Target, YdhG-like domain-containing protein from Micrococcaceae: MSVKQPAMSPSEMPVAEVLSRAPGTRRDEAEQLLALFQEITGLPPVVWAERIIGFGDYEYRYDSGHSGHAPLMAFAPGSAKHTIYLQSDFAVKWPELLGALGPHKASKACLYLGRLSKVNLEALRELLAASYALALTEAGQ

Starting binder, a nanobody: DVQLVESGGGLVQPGGSLRLSCAASESISILWTMAWYRQGPGEQRELVAVILPFDDTKYADSVKGRFTISRDNAKNMVYLLMSNLRPEDTAVYYCNRIANRPWGQGTQVTVSS

Computed backbone of the complex, before any changes:
């Protein structure tokens, strides 16, 4: 899958290094997301592409026969917004959860959140749970 | 956290059928993701069936076409209908809401000729 996956393999970069880049309240929000993702997945966080905090690791194959790896679910904290990487077409699959979420933008595989204080965290939790469960079944785990 | 109690397991011959039940301590939301897992002796717990928001379902390859997950939100119940059972399906079966921390005791299914 050429556009929905982090570009790189997992690394040994400390998660704290990625979190320390987020200014002010964005760091607190990133820590909230970290805790929520750990709760949903039960997996340790791993840094991908020096900026993406991923959970799980699954192999996928290109039509060419080459393979790659991706986390089952991930987020990237940012200064202007947080990016959450979810199963493709999540907004089409779960429109009611998106409708309950509060302010956001969505693409095919990315959810963008501004301020977490404006987000319905229960809706976010259920969206993450559904995406993670789907990822597990797609990965054969 | 919701408490979940599994039941309906037992001894069955290969090719047989069994329906497992999972009673929830509170009303089940149509928006919740619920799942059945199983764990054979000395094995890791594995996901076998998932019911996603608004009742879309997904299954592990090993059980596709043989198992059906469903729920009755009015009765606070999740079900796993297992058909054409095989000895390899022998395991303790667990029901859970995704991210719910406490696992129940499970229910034993034994498929023996």
């Amino acid at each position: 899958m050429s556009v929905k996956q982090p570009a790189m393999s997992p690394s040994e970069m400390p998660v704290a290094e990625v979190l320390s880049r987020a200014p002010g309240t964005r760091r607190d929000e990133a820590e909230q997301l970290l805790a929520l993702f750990q709760e949903i997945t039960g997996l340790p966080p791993v840094v991908w592409a020096e900026r993406i905090i991923g959970f799980g690791d699954y192999e996928y194959r290109y039509d060419s026969g080459h393979s790659g790896h991706a986390p089952l679910m991930a987020f990237a904290p940012g200064s202007a917004k947080h990016t959450i990487y979810l199963q493709s077409d999540f907004a089409v699959k779960w429109p009611e959860l998106l409708g309950a979420l509060g302010p956001h933008k969505a693409s095919k595989a990315c959810l963008y959140l501004g301020r977490l204080s404006k987000v319905n965290l229960e809706a976010l939790r259920e969206l993450l749970a559904a995406s993670y469960a789907l990822a597990l079944t797609e990965a054969g785990q | 956290d919701v408490q979940l109690v599994e039941s309906g397991g037992g001894l069955v011959q290969p090719g047989g059928s069994l329906r497992l039940s999972c009673a929830a301590s509170e009303s089940i939301s149509i928006l919740w993701t619920m799942a059945w897992y199983r764990q054979g002796p000395g094995e890791q717990r594995e996901l076998v069936a998932v019911i996603l928001p608004f009742d879309d379902t997904k299954y592990a390859d090993s059980v596709k076409g043989r198992f059906t997950i469903s729920r009755d939100n009015a009765k606070n119940m999740v079900y796993l209908l297992m058909s054409n059972l095989r000895p390899e399906d022998t395991a303790v079966y667990y029901c859970n809401r995704i991210a719910n921390r406490p696992w129940g005791q499970g229910t034993q299914v034994t498929v023996s000729s």

Residues are numbered sequentially along each chain, not by an antibody scheme. No laboratory measurement stands behind the structures or the outcomes described here; both are computed.

The site on the target is mostly helical. Ala129, Ala130, Ala133, Leu134 and Leu136 offer a greasy surface of mostly small side chains, with Thr137 beside them. Trp94, in a loop, and Leu97 extend it, while Glu96 and Glu126 add negative charge. In the starting model, the binder's CDR1 places Leu31 on Leu97 and Thr33 on Ala130. From CDR2, Val50 meets Thr137, Leu52 meets Ala130, Pro53 touches Trp94 and Ala130, Phe54 lies on Glu96, and Lys58 reaches Leu134 and Thr137. In CDR3, Arg97 forms a salt bridge with Glu126, Ile98 sits on Ala129 and Ala133, and Ala99 meets Ile40. Framework residue Leu47 rests on Leu136.

### Mutant 1: Trp32Arg, Pro53Trp, Phe54Met, Ala99Val

Made together in the starting design, these four mutations are computed to be strongly unfavorable. Before them, Trp32 only grazes the target's Glu126, whereas Pro53 lies against Trp94 and Ala130, Phe54 against Glu96, and Ala99 against Ile40. The mutant has no reliable predicted placement, so its new contacts cannot be read and no single mutation can be blamed. The starting design remains the best design so far.

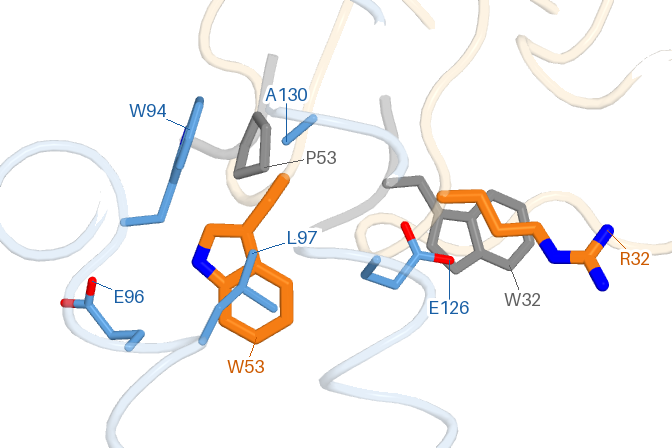
Trp32Arg and Pro53Trp, with old side chains in gray, new ones in orange and the target's Trp94, Glu96, Leu97, Glu126 and Ala130 in blue. Dashes in these pictures mark polar contacts in a single prediction; the text goes by what most predictions agree on, which may be fewer bonds.

### Mutant 2: Leu52Ile

This CDR2 mutation, made alone, is computed to be strongly unfavorable. Leu52 rests on the target's Ala130; with Ile52 the model no longer finds a dependable pose. Both side chains are hydrophobic and equal in size, so the likelier difference is shape: isoleucine branches right beside the backbone. Leu52 stays.

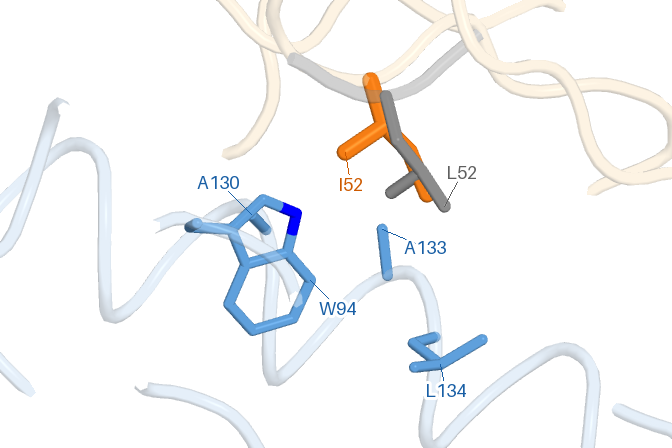
Leu52Ile beside the target's Trp94, Ala130, Ala133 and Leu134.

### Mutant 3: Ile98Leu

In CDR3, Ile98Leu is computed to be unfavorable. Ile98 touches the target's Ala129 and Ala133, while Leu98 keeps only Ala133. Nearby, the binder's Thr33 picks up Ala129, but Ala99 loses Ile40. Since the swap changes neither polarity nor size, the lost contacts are the best available clue. The best design so far keeps Ile98.

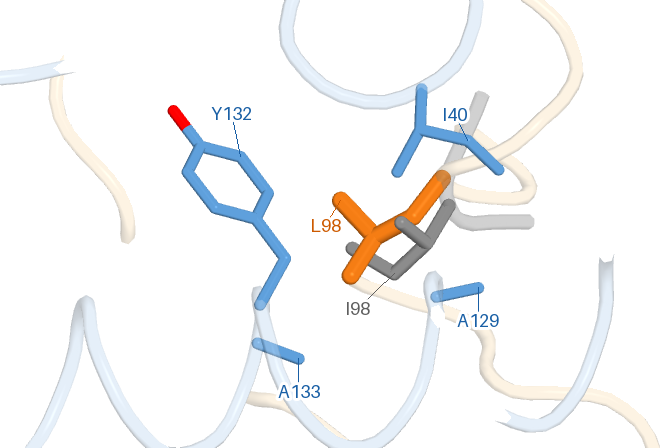
Ile98Leu near the target's Ile40, Ala129, Tyr132 and Ala133.

### Mutant 4: Phe54Tyr

This mutation near the tip of CDR2 is computed to be favorable. Both Phe54 and Tyr54 lie against the target's Glu96, so the listed contact does not change. Tyrosine keeps the aromatic ring and adds a polar hydroxyl, which may sit more comfortably beside a charged residue. The mutant becomes the best design so far, and Tyr54 is carried forward.

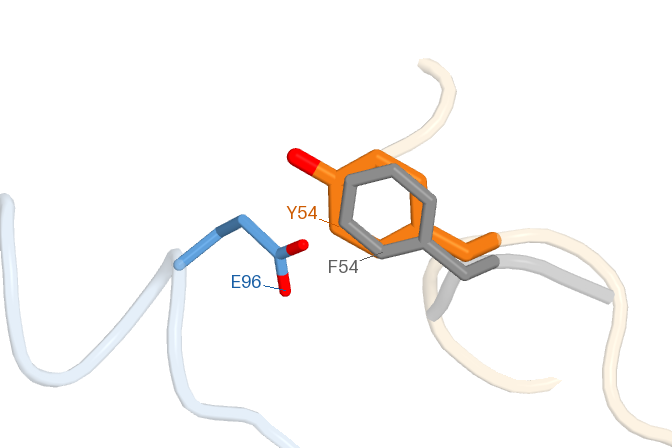
Phe54Tyr facing the target's Glu96.

### Mutant 5: Lys58Leu

At the far end of CDR2, Lys58Leu is computed to be neutral. Lys58 and Leu58 both cover the target's Leu134 and Thr137, and the binder's Val50 gains Ala133 in the mutant. Lysine's long hydrocarbon stretch can probably do much the same packing as leucine here, which would leave little to gain. Lys58 is retained.

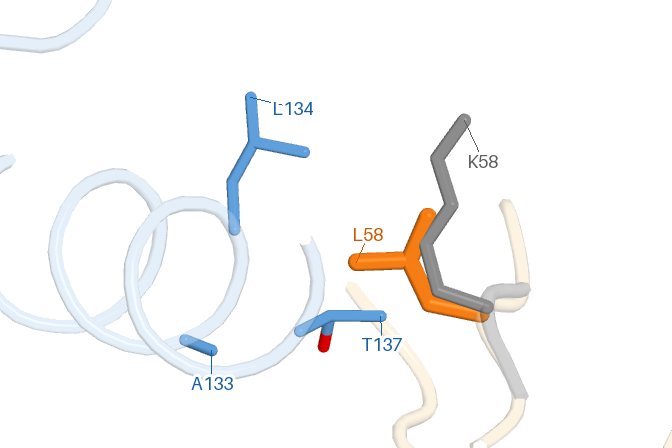
Lys58Leu with the target's Ala133, Leu134 and Thr137.

### Mutant 6: Val50Leu

Lengthening this CDR2 side chain is computed to be neutral. Val50 touches the target's Thr137; Leu50 gives that up and meets Ala133 instead. One modest contact replaces another, which may be why the prediction hardly moves. The best design so far keeps Val50.

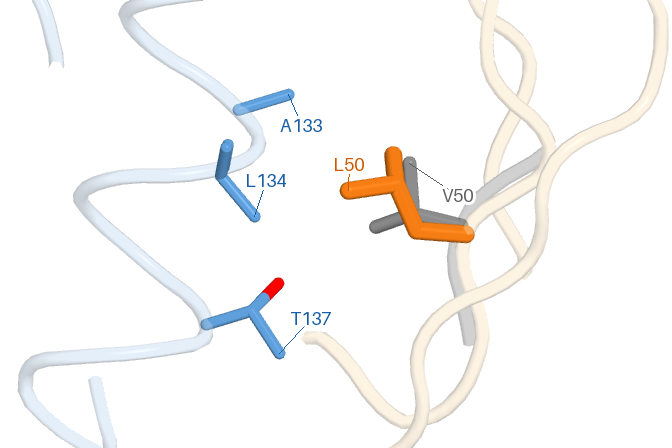
Val50Leu near the target's Ala133, Leu134 and Thr137.

### Mutant 7: Pro53Ala

In CDR2, Pro53Ala is computed to be strongly unfavorable. Pro53 lies against the target's Trp94 and Ala130, while the smaller Ala53 reaches only Leu97. The binder's Thr33 also leaves Ala130, although its backbone gains a hydrogen bond to Glu126. That new bond apparently does not make up for the lost hydrophobic contact. Pro53 stays.

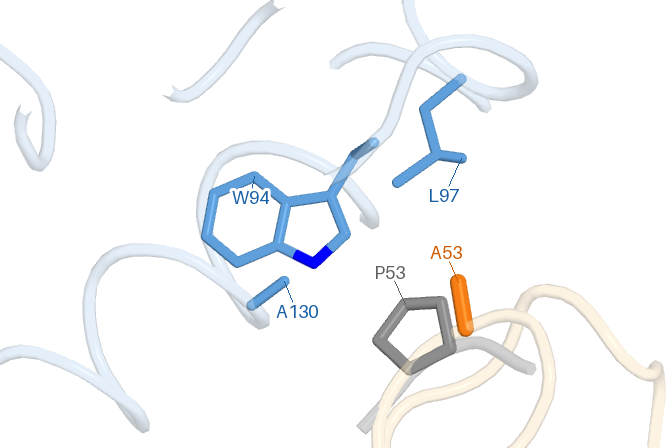
Pro53Ala beside the target's Trp94, Leu97 and Ala130.

### Mutant 8: Ile30Arg

Ile30Arg, in CDR1, is computed to be favorable. Neither Ile30 nor Arg30 holds a steady contact with the target in these models. The changes appear around it: the binder's Leu31 now touches Glu96, Trp32 settles on Glu126, and Tyr54 reaches Trp94. A positive charge plausibly suits this acidic edge better than a greasy side chain does. Arg30 enters the best design so far.

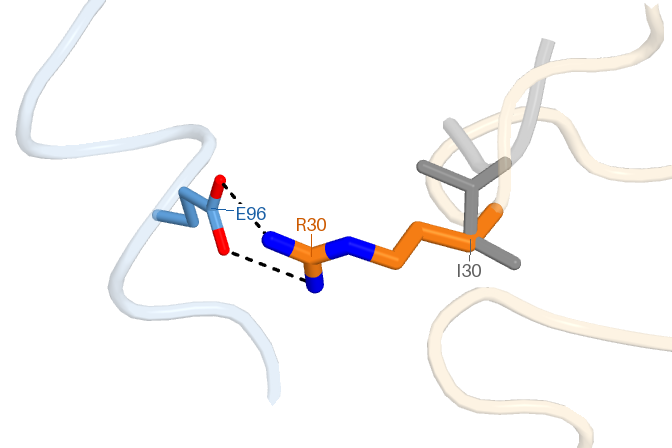
Ile30Arg in the neighborhood of the target's Glu96.

### Mutant 9: Leu31Ile

Next door in CDR1, Leu31Ile is computed to be unfavorable. Leu31 spans the target's Glu96 and Leu97; Ile31 holds only Leu97, and the binder's Tyr54 drops its contact with Pro95. Hydrophobicity is unchanged, so the loss may come from the different shape of the side chain. Leu31 remains in the best design so far.

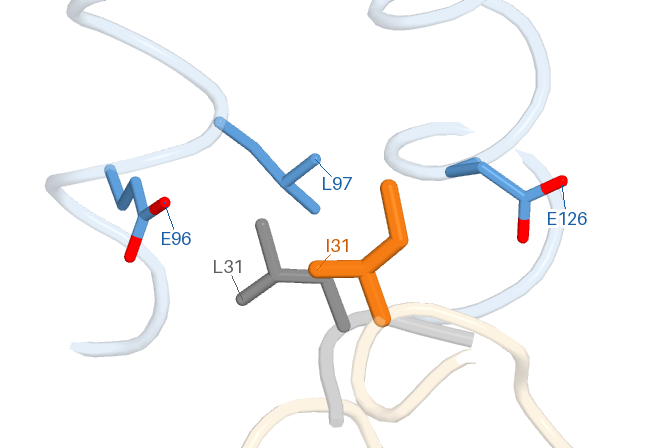
Leu31Ile near the target's Glu96, Leu97 and Glu126.

### Mutant 10: Leu31Ile, Leu52Ser, Tyr54Lys, Arg97Ile

This combination is computed to be strongly unfavorable. It replaces Leu31, which covers the target's Glu96 and Leu97; Leu52, on Ala130; Tyr54, which touches Trp94, Pro95 and Glu96 and whose side chain hydrogen-bonds to the backbone of Glu96; and Arg97, salt-bridged to Glu126. No trustworthy pose results. Losing the charge pairing at Arg97 may contribute, but the mutations are not separated. None is carried forward.

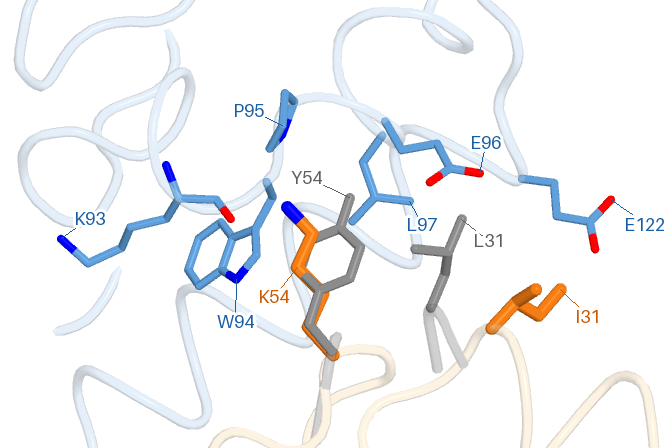
Leu31Ile and Tyr54Lys laid onto the earlier design's pose, with the target's Lys93, Trp94, Pro95, Glu96, Leu97 and Glu122.

### Mutant 11: Leu31Phe, Leu52Phe, Tyr54Gly, Ala99Gly

Together, these four mutations are computed to be favorable. Phe31 keeps Leu31's contacts with the target's Glu96 and Leu97. Phe52 spreads from Ala130 to Trp94, Ala133 and Leu134 as well. Gly54 gives up all of Tyr54's steady contacts, and Gly99, like Ala99, merely grazes the target near Glu39 and Ile40. The larger aromatic surface at position 52 may offset the loss at 54, though the credit cannot be divided. All four enter the best design so far.

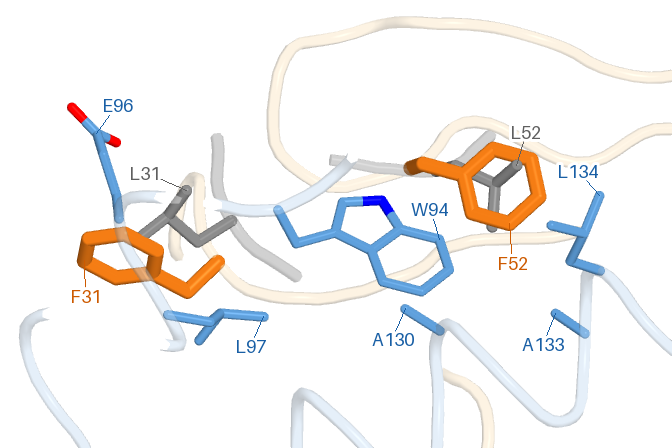
Leu31Phe and Leu52Phe with the target's Trp94, Glu96, Leu97, Ala130, Ala133 and Leu134.

### Mutant 12: Phe31Ile, Thr33Asn, Phe52Ile, Gly99Glu

This set is computed to be strongly unfavorable. It removes Phe31 from the target's Glu96 and Leu97, Thr33 from Ala130, and Phe52 from Trp94, Ala130, Ala133 and Leu134, and it puts a negative charge at position 99, close to Glu39. The model cannot place the mutant with confidence. Repulsion between like charges is one possible factor among several. The best design so far is unchanged.

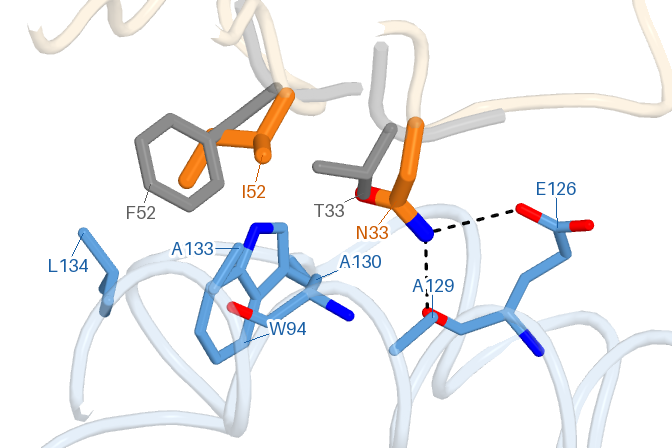
Thr33Asn and Phe52Ile near the target's Trp94, Glu126, Ala129, Ala130, Ala133 and Leu134.

### Mutant 13: Phe52Leu

Taken alone, Phe52Leu is computed to be neutral. Phe52 covers the target's Trp94, Ala130, Ala133 and Leu134, while Leu52 retains only Ala130. The contacts do not explain why so much lost packing costs so little. The result does suggest that Phe52 is not clearly the source of the previous gain at this site. Phe52 stays.

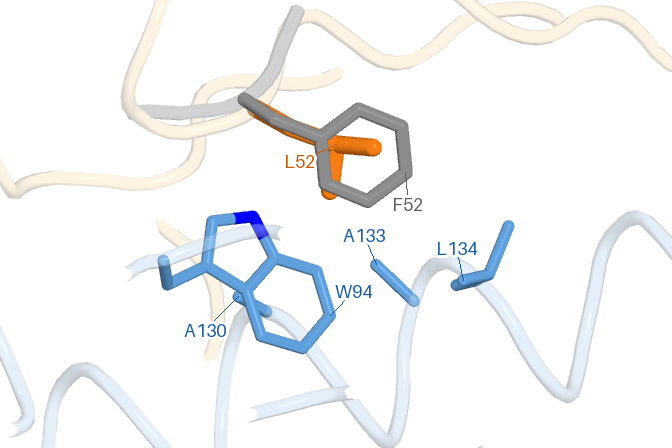
Phe52Leu against the target's Trp94, Ala130, Ala133 and Leu134.

### Mutant 14: Thr33Ile

In CDR1, Thr33Ile is computed to be unfavorable. Thr33 touches the target's Ala130; Ile33 touches Ala129 as well, and the binder's Phe31 gains Glu126. Yet Pro53 loses Trp94. The bulkier side chain may disturb its neighbors more than its extra contact helps. The best design so far keeps Thr33.

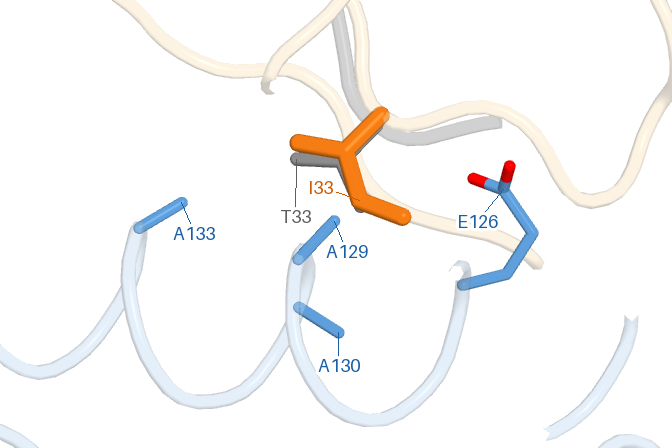
Thr33Ile beside the target's Glu126, Ala129, Ala130 and Ala133.

### Mutant 15: Arg101Lys

Late in CDR3, Arg101Lys is computed to be neutral. Arg101 makes only a glancing contact with the target's Glu39, and Lys101 makes no steady one. Meanwhile the binder's Arg97 comes close to the target's Arg125, a pairing of like charges. The positive charge at 101 is preserved and little contact was there to lose, which fits the small effect. Arg101 is kept.

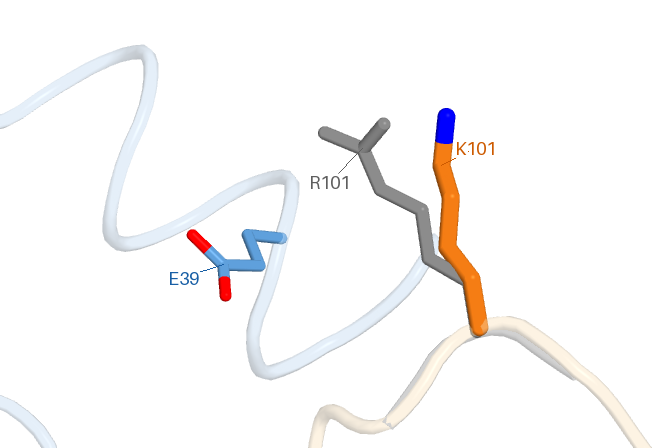
Arg101Lys near the target's Glu39.

### Mutant 16: Ile98Leu

Tried again in the changed background, this CDR3 mutation is computed to be neutral. Ile98 and Leu98 both touch the target's Ala129 and Ala133, and the binder's Asp61 gains Gln141. With both alanine contacts preserved this time, a milder outcome is reasonable. Ile98 remains.

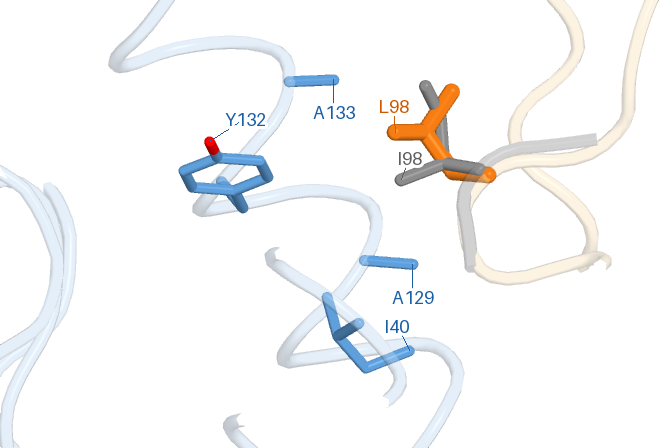
Ile98Leu with the target's Ile40, Ala129, Tyr132 and Ala133.

### The overall best

The best design overall is mutant 11, which combines Ile30Arg, Leu31Phe, Leu52Phe, Tyr54Gly and Ala99Gly relative to the start. It is computed to be far more favorable than the starting design, and in its final model Arg30 forms a salt bridge with the target's Glu96.

Final binder: DVQLVESGGGLVQPGGSLRLSCAASESISRFWTMAWYRQGPGEQRELVAVIFPGDDTKYADSVKGRFTISRDNAKNMVYLLMSNLRPEDTAVYYCNRIGNRPWGQGTQVTVSS

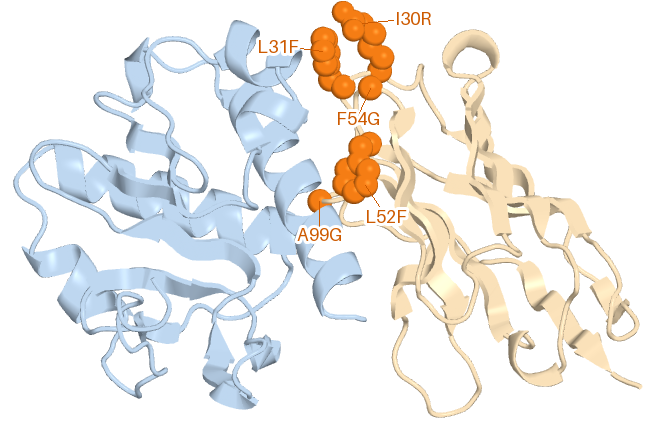
The whole final complex, with the target in pale blue, the binder in pale orange and the side chains that differ from the start as orange spheres.

### What this target wants from a binder

The predictions favor a hydrophobic center with positive charge at its edges. At binder position 52, leucine or phenylalanine suits the target's Ala130 and its neighbors; isoleucine is predicted to fail alone and appears in another failed set. Position 31 favors leucine or phenylalanine over isoleucine against Leu97. Proline at 53 looks important beside Trp94, and alanine is a poor substitute. Threonine at 33 is preferred to the bulkier isoleucine.

Positions 50 and 58 tolerate leucine as well as the original valine and lysine. At 98, isoleucine is the safer choice, since leucine's predicted cost depends on the background.

For charge, arginine at 30 is favored near Glu96. Arg97 pairs with Glu126 and is worth keeping, though its replacement was tested only in a group. Position 54 is less settled: tyrosine improves on phenylalanine, yet glycine belongs to the best combination. At 99, glycine is acceptable there, while valine and glutamate appear only in failed groups, so the case against them is suggestive, not proven.